# Shaping a Minibinder to the Helical Face of a IIA Subunit

The surface covered by the binder is a helical face of the lactose/cellobiose-specific PTS system IIA subunit from Erysipelotrichaceae. It mixes methionines, leucines and a phenylalanine with histidines and charged side chains. The binder, 88 residues long, meets it with its first and third helices.

Target sequence: MIIANAGDGKSSCMEALDYAEAGDWEAARQALAVADEAIVKAHEIHTKLLVEEARDPAALPMTMMLIHASNHLTAAEVSREFAERLLKMQVQKNGEEVK

Starting binder: SDEEIREYYRAYLQFLLGDSANDLNFALAIAGKTGDPRLKELAREARKHYYKFRDALNRGDLAAAARHWKRFAAVMKKWYAVLFRLMQ

Structure prediction before any mutation:
Amino acid sequence: MIIANAGDGKSSCMEALDYAEAGDWEAARQALAVADEAIVKAHEIHTKLLVEEARDPAALPMTMMLIHASNHLTAAEVSREFAERLLKMQVQKNGEEVK
Amino acid sequence: SDEEIREYYRAYLQFLLGDSANDLNFALAIAGKTGDPRLKELAREARKHYYKFRDALNRGDLAAAARHWKRFAAVMKKWYAVLFRLMQ
Repeated sequence: MIIANAGDGKSSCMEALDYAEAGDWEAARQALAVADEAIVKAHEIHTKLLVEEARDPAALPMTMMLIHASNHLTAAEVSREFAERLLKMQVQKNGEEVK
Repeated sequence: SDEEIREYYRAYLQFLLGDSANDLNFALAIAGKTGDPRLKELAREARKHYYKFRDALNRGDLAAAARHWKRFAAVMKKWYAVLFRLMQ
């Protein structure tokens, strides 16, 4: 569940950049919003599991899988930051060119 | 500037390369431990796209690198779907 949502977040970030390259800023912004939604879902699940592990370490026997899932969530968060900044840069560049 | 945008995009793809390497290593290790033929086949397919991604990025072909990353990501999504079914 965390890995699936984080993966969707990464894919939506790349899709946003594809739309931005095509000049479709509305679609790009929508794709980033989809990425945000997926990342929020993954973060909520991850936080819930971390709280459960803090209460009872034996309750989560697949600790290496949780670590791997945490890596995916972090990568999705970083991807989102890269995509947002790239979108801003491309919008600013196009504004300068239109003038 | 165009140069600034290109360099930032290169930095993003470099980040994805490292993330993809970690993901691929995990997939190959799990496929090896389980011996599952579908996990093995998908991990090998993902590895093929990973190397193409790496090689394109190393030569500065960012468009090709992005295309190969998308293929890598699509294969890994299938790989995880198989893994989670086996864990059910």

All structures and outcomes here are computed rather than measured. Each round makes replacements in the working design, the best binder so far, and is compared with it.

## The aromatic core and its neighbors

Round 1 changes tyrosine 8 to aspartate, tyrosine 12 to serine, phenylalanine 15 to tyrosine and tyrosine 80 to histidine. The first three original rings surround target Phe82, while the last hydrogen-bonds to target His68 and His72. Predicted affinity is severely compromised. No reliable placement emerges, perhaps because so much nonpolar surface disappears at once.

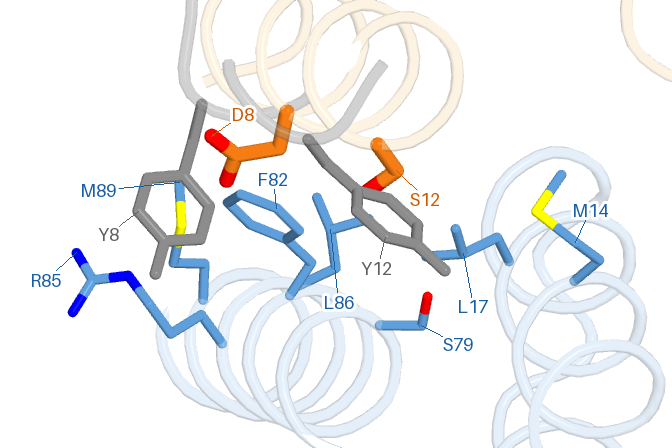
Tyrosine 12 to serine and tyrosine 8 to aspartate near target Leu17, Phe82 and Leu86, with old side chains gray, new ones orange and target residues blue. Only one of the repeated predictions is pictured each time, with dashes for its possible hydrogen bonds; the description keeps to bonds found in a majority of the models.

Round 2 changes tyrosine 12 to lysine, phenylalanine 15 to histidine, lysine 77 to arginine and phenylalanine 84 to isoleucine. Originally, the first two flank target Phe82, the lysine pairs with target Asp8, and the last touches target Ile3. The variant is probably a much weaker binder. Its position is uncertain, though burying a charge among nonpolar residues is one plausible cost.

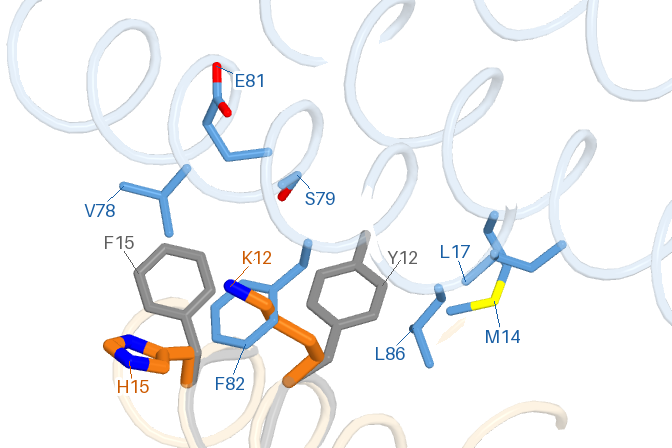
Tyrosine 12 to lysine and phenylalanine 15 to histidine, laid onto the earlier design's pose, near target Leu17, Val78 and Phe82.

Round 3 changes only tyrosine 12 to tryptophan. The tyrosine lies against target Leu17, Ser79, Phe82 and Leu86. Against the working design, predicted binding is weaker. Tryptophan keeps those partners, adds target Cys13, Met14 and Ala83, and hydrogen-bonds to Ser79, while binder Ala11 meets Phe82. These added contacts do not explain the decline.

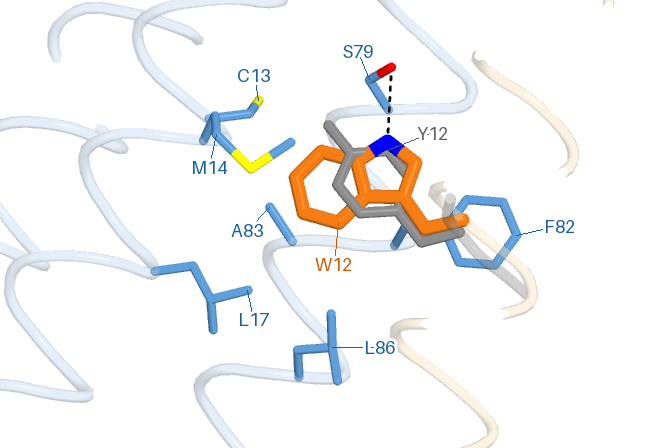
Tyrosine 12 to tryptophan among target Cys13, Met14, Leu17, Ser79 and Phe82.

Round 4 changes alanine 11 to proline and lysine 70 to leucine. The alanine grazes target Phe82; the lysine rests on target Met14 and forms a salt bridge with Asp18. The modelled complex is far less stable afterward, with no dependable arrangement. Proline tends to break helices and leucine cannot form a salt bridge, so either could contribute.

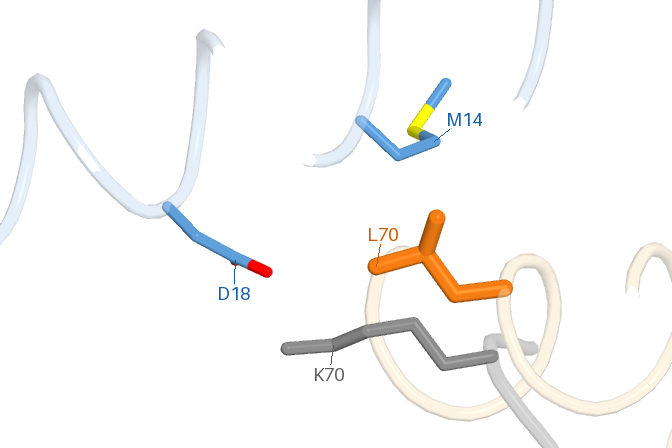
Lysine 70 to leucine beside target Met14 and Asp18.

## Around target Phe82 and Leu86

Round 5 changes tyrosine 8 to aspartate, lysine 70 to arginine, tyrosine 80 to glutamate and leucine 83 to isoleucine. The original residues contact, respectively, the target's Phe82 to Met89 stretch, Met14 and Asp18, Ile3 and the histidine pair, and Met65. Our model suggests that this set hinders recognition. Binder Asp8 pairs with target Arg85 but leaves Phe82, and Arg70 preserves the lysine's contacts. Binder Glu80 loses the histidines and Ile83 loses target Met65, losses that probably outweigh the new salt bridge.

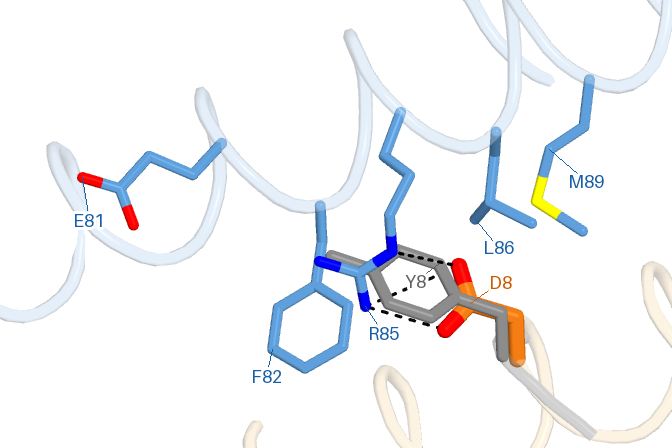
Tyrosine 8 to aspartate near target Phe82, Arg85, Leu86 and Met89.

Round 6 changes tyrosine 8 to leucine, replacing a ring that covers target Phe82, Arg85, Leu86 and Met89. The binding prediction is a gain, and this becomes the working design. Leucine retains all but Met89, and binder Tyr12 now hydrogen-bonds to target Ser79. A smaller nonpolar side chain may let the helix settle more favorably.

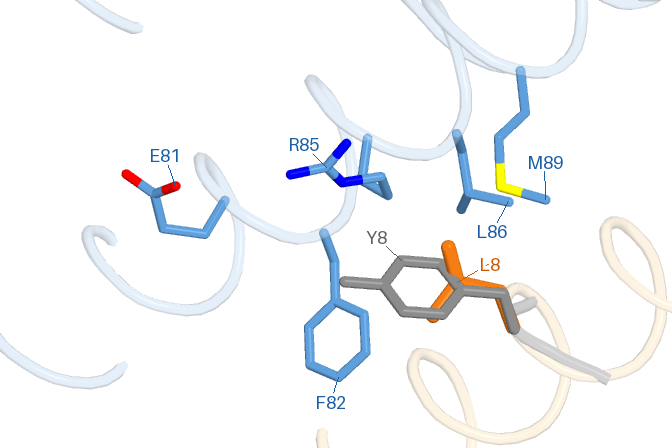
Tyrosine 8 to leucine beside target Phe82, Arg85 and Leu86.

Round 7 changes glutamate 4 to aspartate, tyrosine 12 to phenylalanine, aspartate 36 to asparagine and lysine 52 to alanine. The glutamate brushes target Met89, the tyrosine bonds to target Ser79, and the others make no lasting contact. Predicted affinity is essentially unaltered, so the working design stays. Binder Phe12 still meets target Leu17, Ser79 and Phe82 without the hydrogen bond, suggesting that the ring matters more than its hydroxyl.

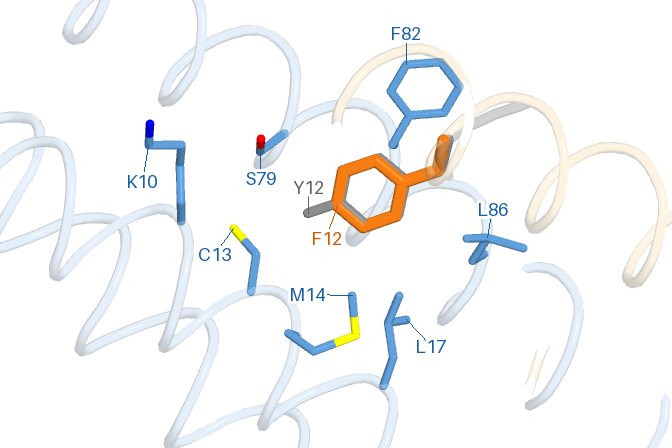
Tyrosine 12 to phenylalanine near target Leu17, Ser79 and Phe82.

## Along the binder's first helix

Round 8 changes isoleucine 5 to leucine, phenylalanine 15 to leucine, leucine 16 to methionine and aspartate 19 to asparagine. Beforehand, these respectively meet target Met89, Gln90 and Lys93; cover Ala75, Val78 and Phe82; skim Met14 and Ser79; and pair with Lys10. This variant is probably far weaker than the working design. It cannot be placed reliably, and the removed ring and charge are both possible causes.

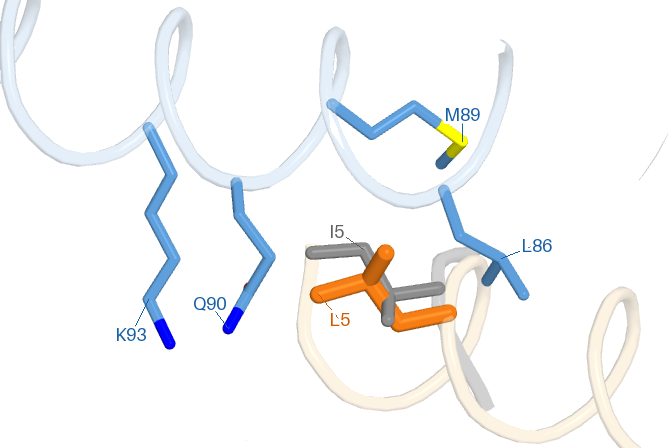
Isoleucine 5 to leucine near target Met89, Gln90 and Lys93.

Round 9 changes glutamate 4 to isoleucine and phenylalanine 26 to tyrosine. The glutamate only brushes target Met89, while the ring lies against target Met65 and His68. Predicted binding comes out stronger, and both replacements are kept. Binder Ile4 now rests on target Met89, Tyr26 keeps the ring's partners, and binder Met87 regains target Met65. Fuller cover of the methionines may help, although neither replacement is tested alone.

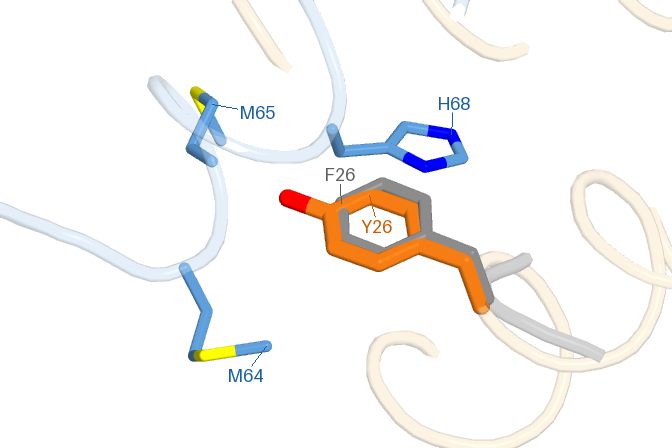
Phenylalanine 26 to tyrosine beside target Met64, Met65 and His68.

Round 10 changes phenylalanine 15 to tyrosine, over target Ala75, Val78 and Phe82. The modelled complex is about equally stable, and phenylalanine stays. Tyrosine keeps the same partners, so its hydroxyl seems tolerated but unrewarded.

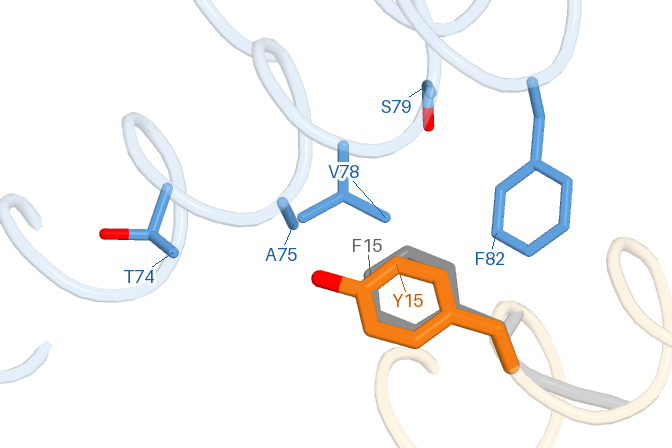
Phenylalanine 15 to tyrosine over target Ala75, Val78 and Phe82.

Round 11 changes leucine 8 to alanine, tyrosine 9 to isoleucine, alanine 11 to serine and phenylalanine 15 to tyrosine. All the originals except binder Tyr9 touch target Phe82, Ala11 only lightly; Tyr9 spans target Leu17 and Leu86. Our model suggests that these replacements greatly hinder recognition. Binder Ala8 trades target Phe82 and Arg85 for Met89, and Ile9 loses target Leu17. Since tyrosine alone is tolerated at position 15, thinner packing at 8 and 9 is the likelier cause.

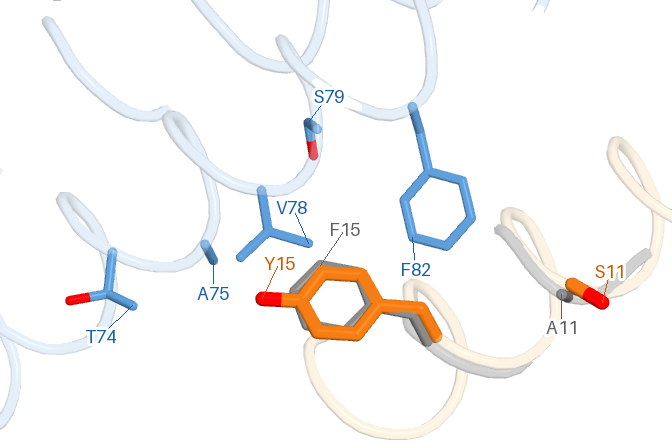
Phenylalanine 15 to tyrosine and alanine 11 to serine near target Val78 and Phe82.

Round 12 changes glutamate 7 to arginine, leucine 8 to valine, isoleucine 30 to glutamine and alanine 65 to serine. Of these, only the leucine steadily contacts the target, at Phe82, Arg85 and Leu86. The computed result is a gain, and all four enter the working design. Binder Val8 meets target Phe82, Leu86 and Met89, and binder Ala11 settles onto Phe82. A closer fit is plausible, but the other replacements could contribute without touching the target.

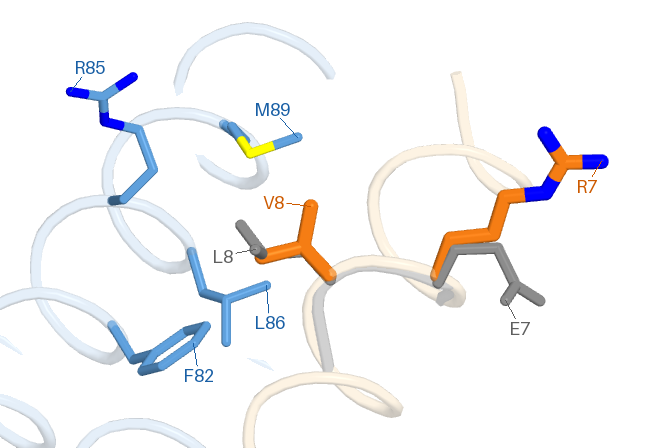
Leucine 8 to valine and glutamate 7 to arginine near target Phe82, Arg85, Leu86 and Met89.

## The central patch and its polar borders

Round 13 changes leucine 13 to valine, phenylalanine 15 to tryptophan, leucine 16 to methionine and aspartate 19 to glutamate. Both leucines graze target Met14, the ring covers target Ala75, Val78 and Phe82, and the aspartate pairs with target Lys10. Predicted affinity is heavily compromised. Binder Trp15 and Ala11 lose target Phe82, Glu19 lacks the salt bridge, and Tyr12 loses its bond to target Ser79. The longer side chains may displace the helix.

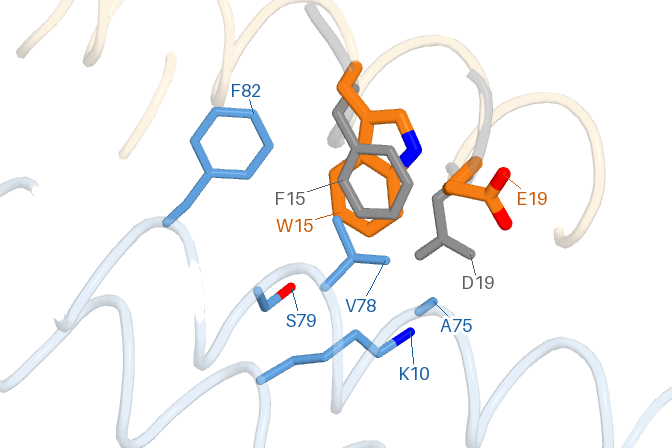
Phenylalanine 15 to tryptophan and aspartate 19 to glutamate near target Lys10, Ala75, Val78 and Phe82.

Round 14 changes lysine 77 to arginine and tyrosine 80 to serine. The lysine pairs with target Asp8; the tyrosine rests on target Ile3 and hydrogen-bonds to His68 and His72. The variant is probably the weaker binder. Arginine keeps the salt bridge, whereas serine misses the histidines and scarcely reaches Ile3, making the lost tyrosine the likelier cause.

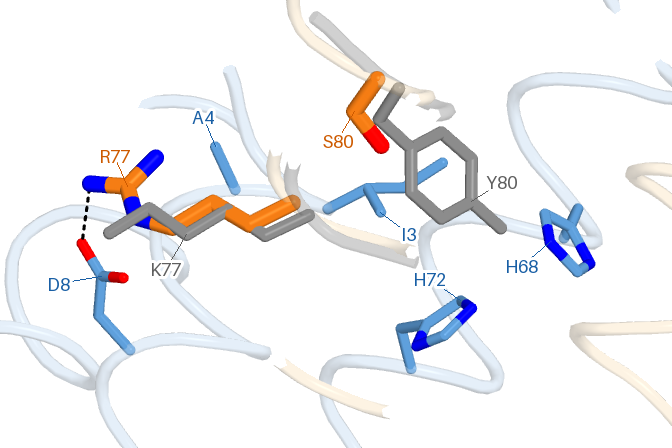
Tyrosine 80 to serine and lysine 77 to arginine near target Ile3, Asp8, His68 and His72.

Round 15 changes phenylalanine 15 to leucine, again over target Ala75, Val78 and Phe82. Predicted binding is weaker than in the working design. Leucine retains only Val78, suggesting that spanning this patch takes a ring like that of phenylalanine or tyrosine.

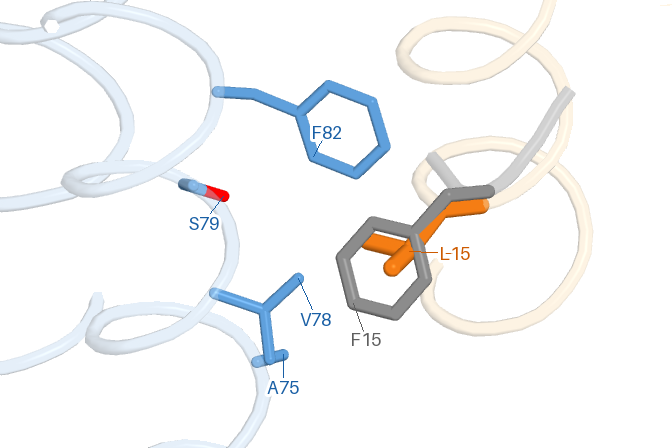
Phenylalanine 15 to leucine near target Ala75, Val78 and Phe82.

Round 16 changes aspartate 2 to glutamate. The aspartate pairs with target Lys93 but sits near negatively charged Glu97. The modelled complex is about as stable as before, so aspartate remains. Glutamate keeps the salt bridge while losing both the packing against Lys93 and the nearby like charge, effects that may cancel.

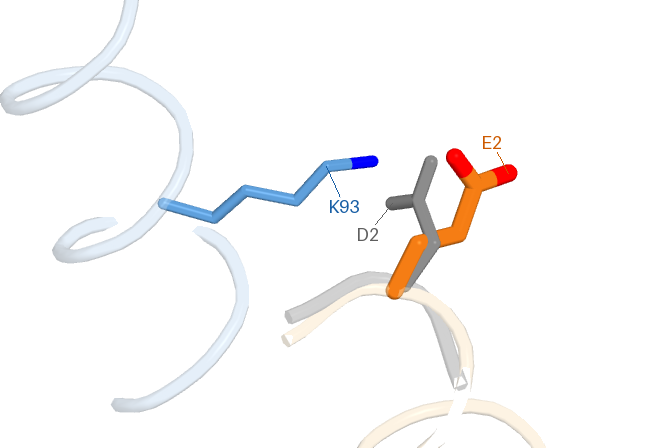
Aspartate 2 to glutamate beside target Lys93.

## What this surface asks of a binder

The best design comes from round 12 and carries Ile4, Arg7, Val8, Tyr26, Gln30 and Ser65. It has a confidently modelled interface and is predicted to bind far better than the start.

Final binder: SDEIIRRVYRAYLQFLLGDSANDLNYALAQAGKTGDPRLKELAREARKHYYKFRDALNRGDLAASARHWKRFAAVMKKWYAVLFRLMQ

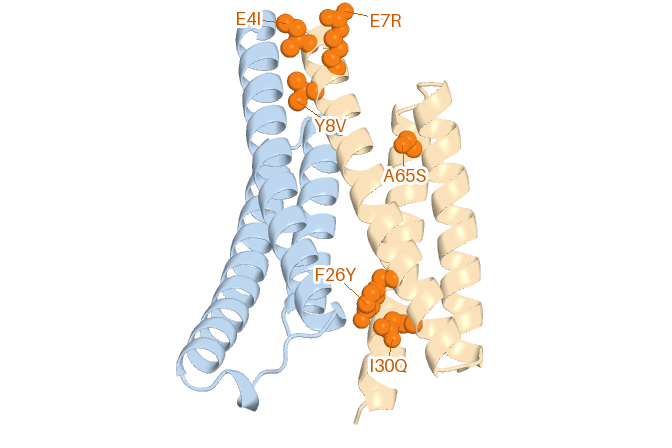
The final complex, with the target pale blue, the binder pale orange and side chains that differ from the start as orange spheres.

The predictions favor nonpolar cover of target Phe82, Leu86 and Met89, with leucine or valine at binder position 8 and phenylalanine or tyrosine at 12 and 15. Grouped replacements also support isoleucine at 4 and retaining Tyr9.

Around this core, the favored designs keep binder Tyr80 and Asp23 bonded to target His68 and His72, with an aromatic ring at binder position 26 against target Met65. They also pair binder Asp2, Asp19, Lys70 and Lys77 with target Lys93, Lys10, Asp18 and Asp8, respectively, although no round isolates the loss of a salt bridge.

The predictions disfavor tryptophan at binder position 12 and leucine at 15. With less certainty, they argue against tryptophan at 15, proline in the first helix, and small or charged side chains at 8, 12 and 80.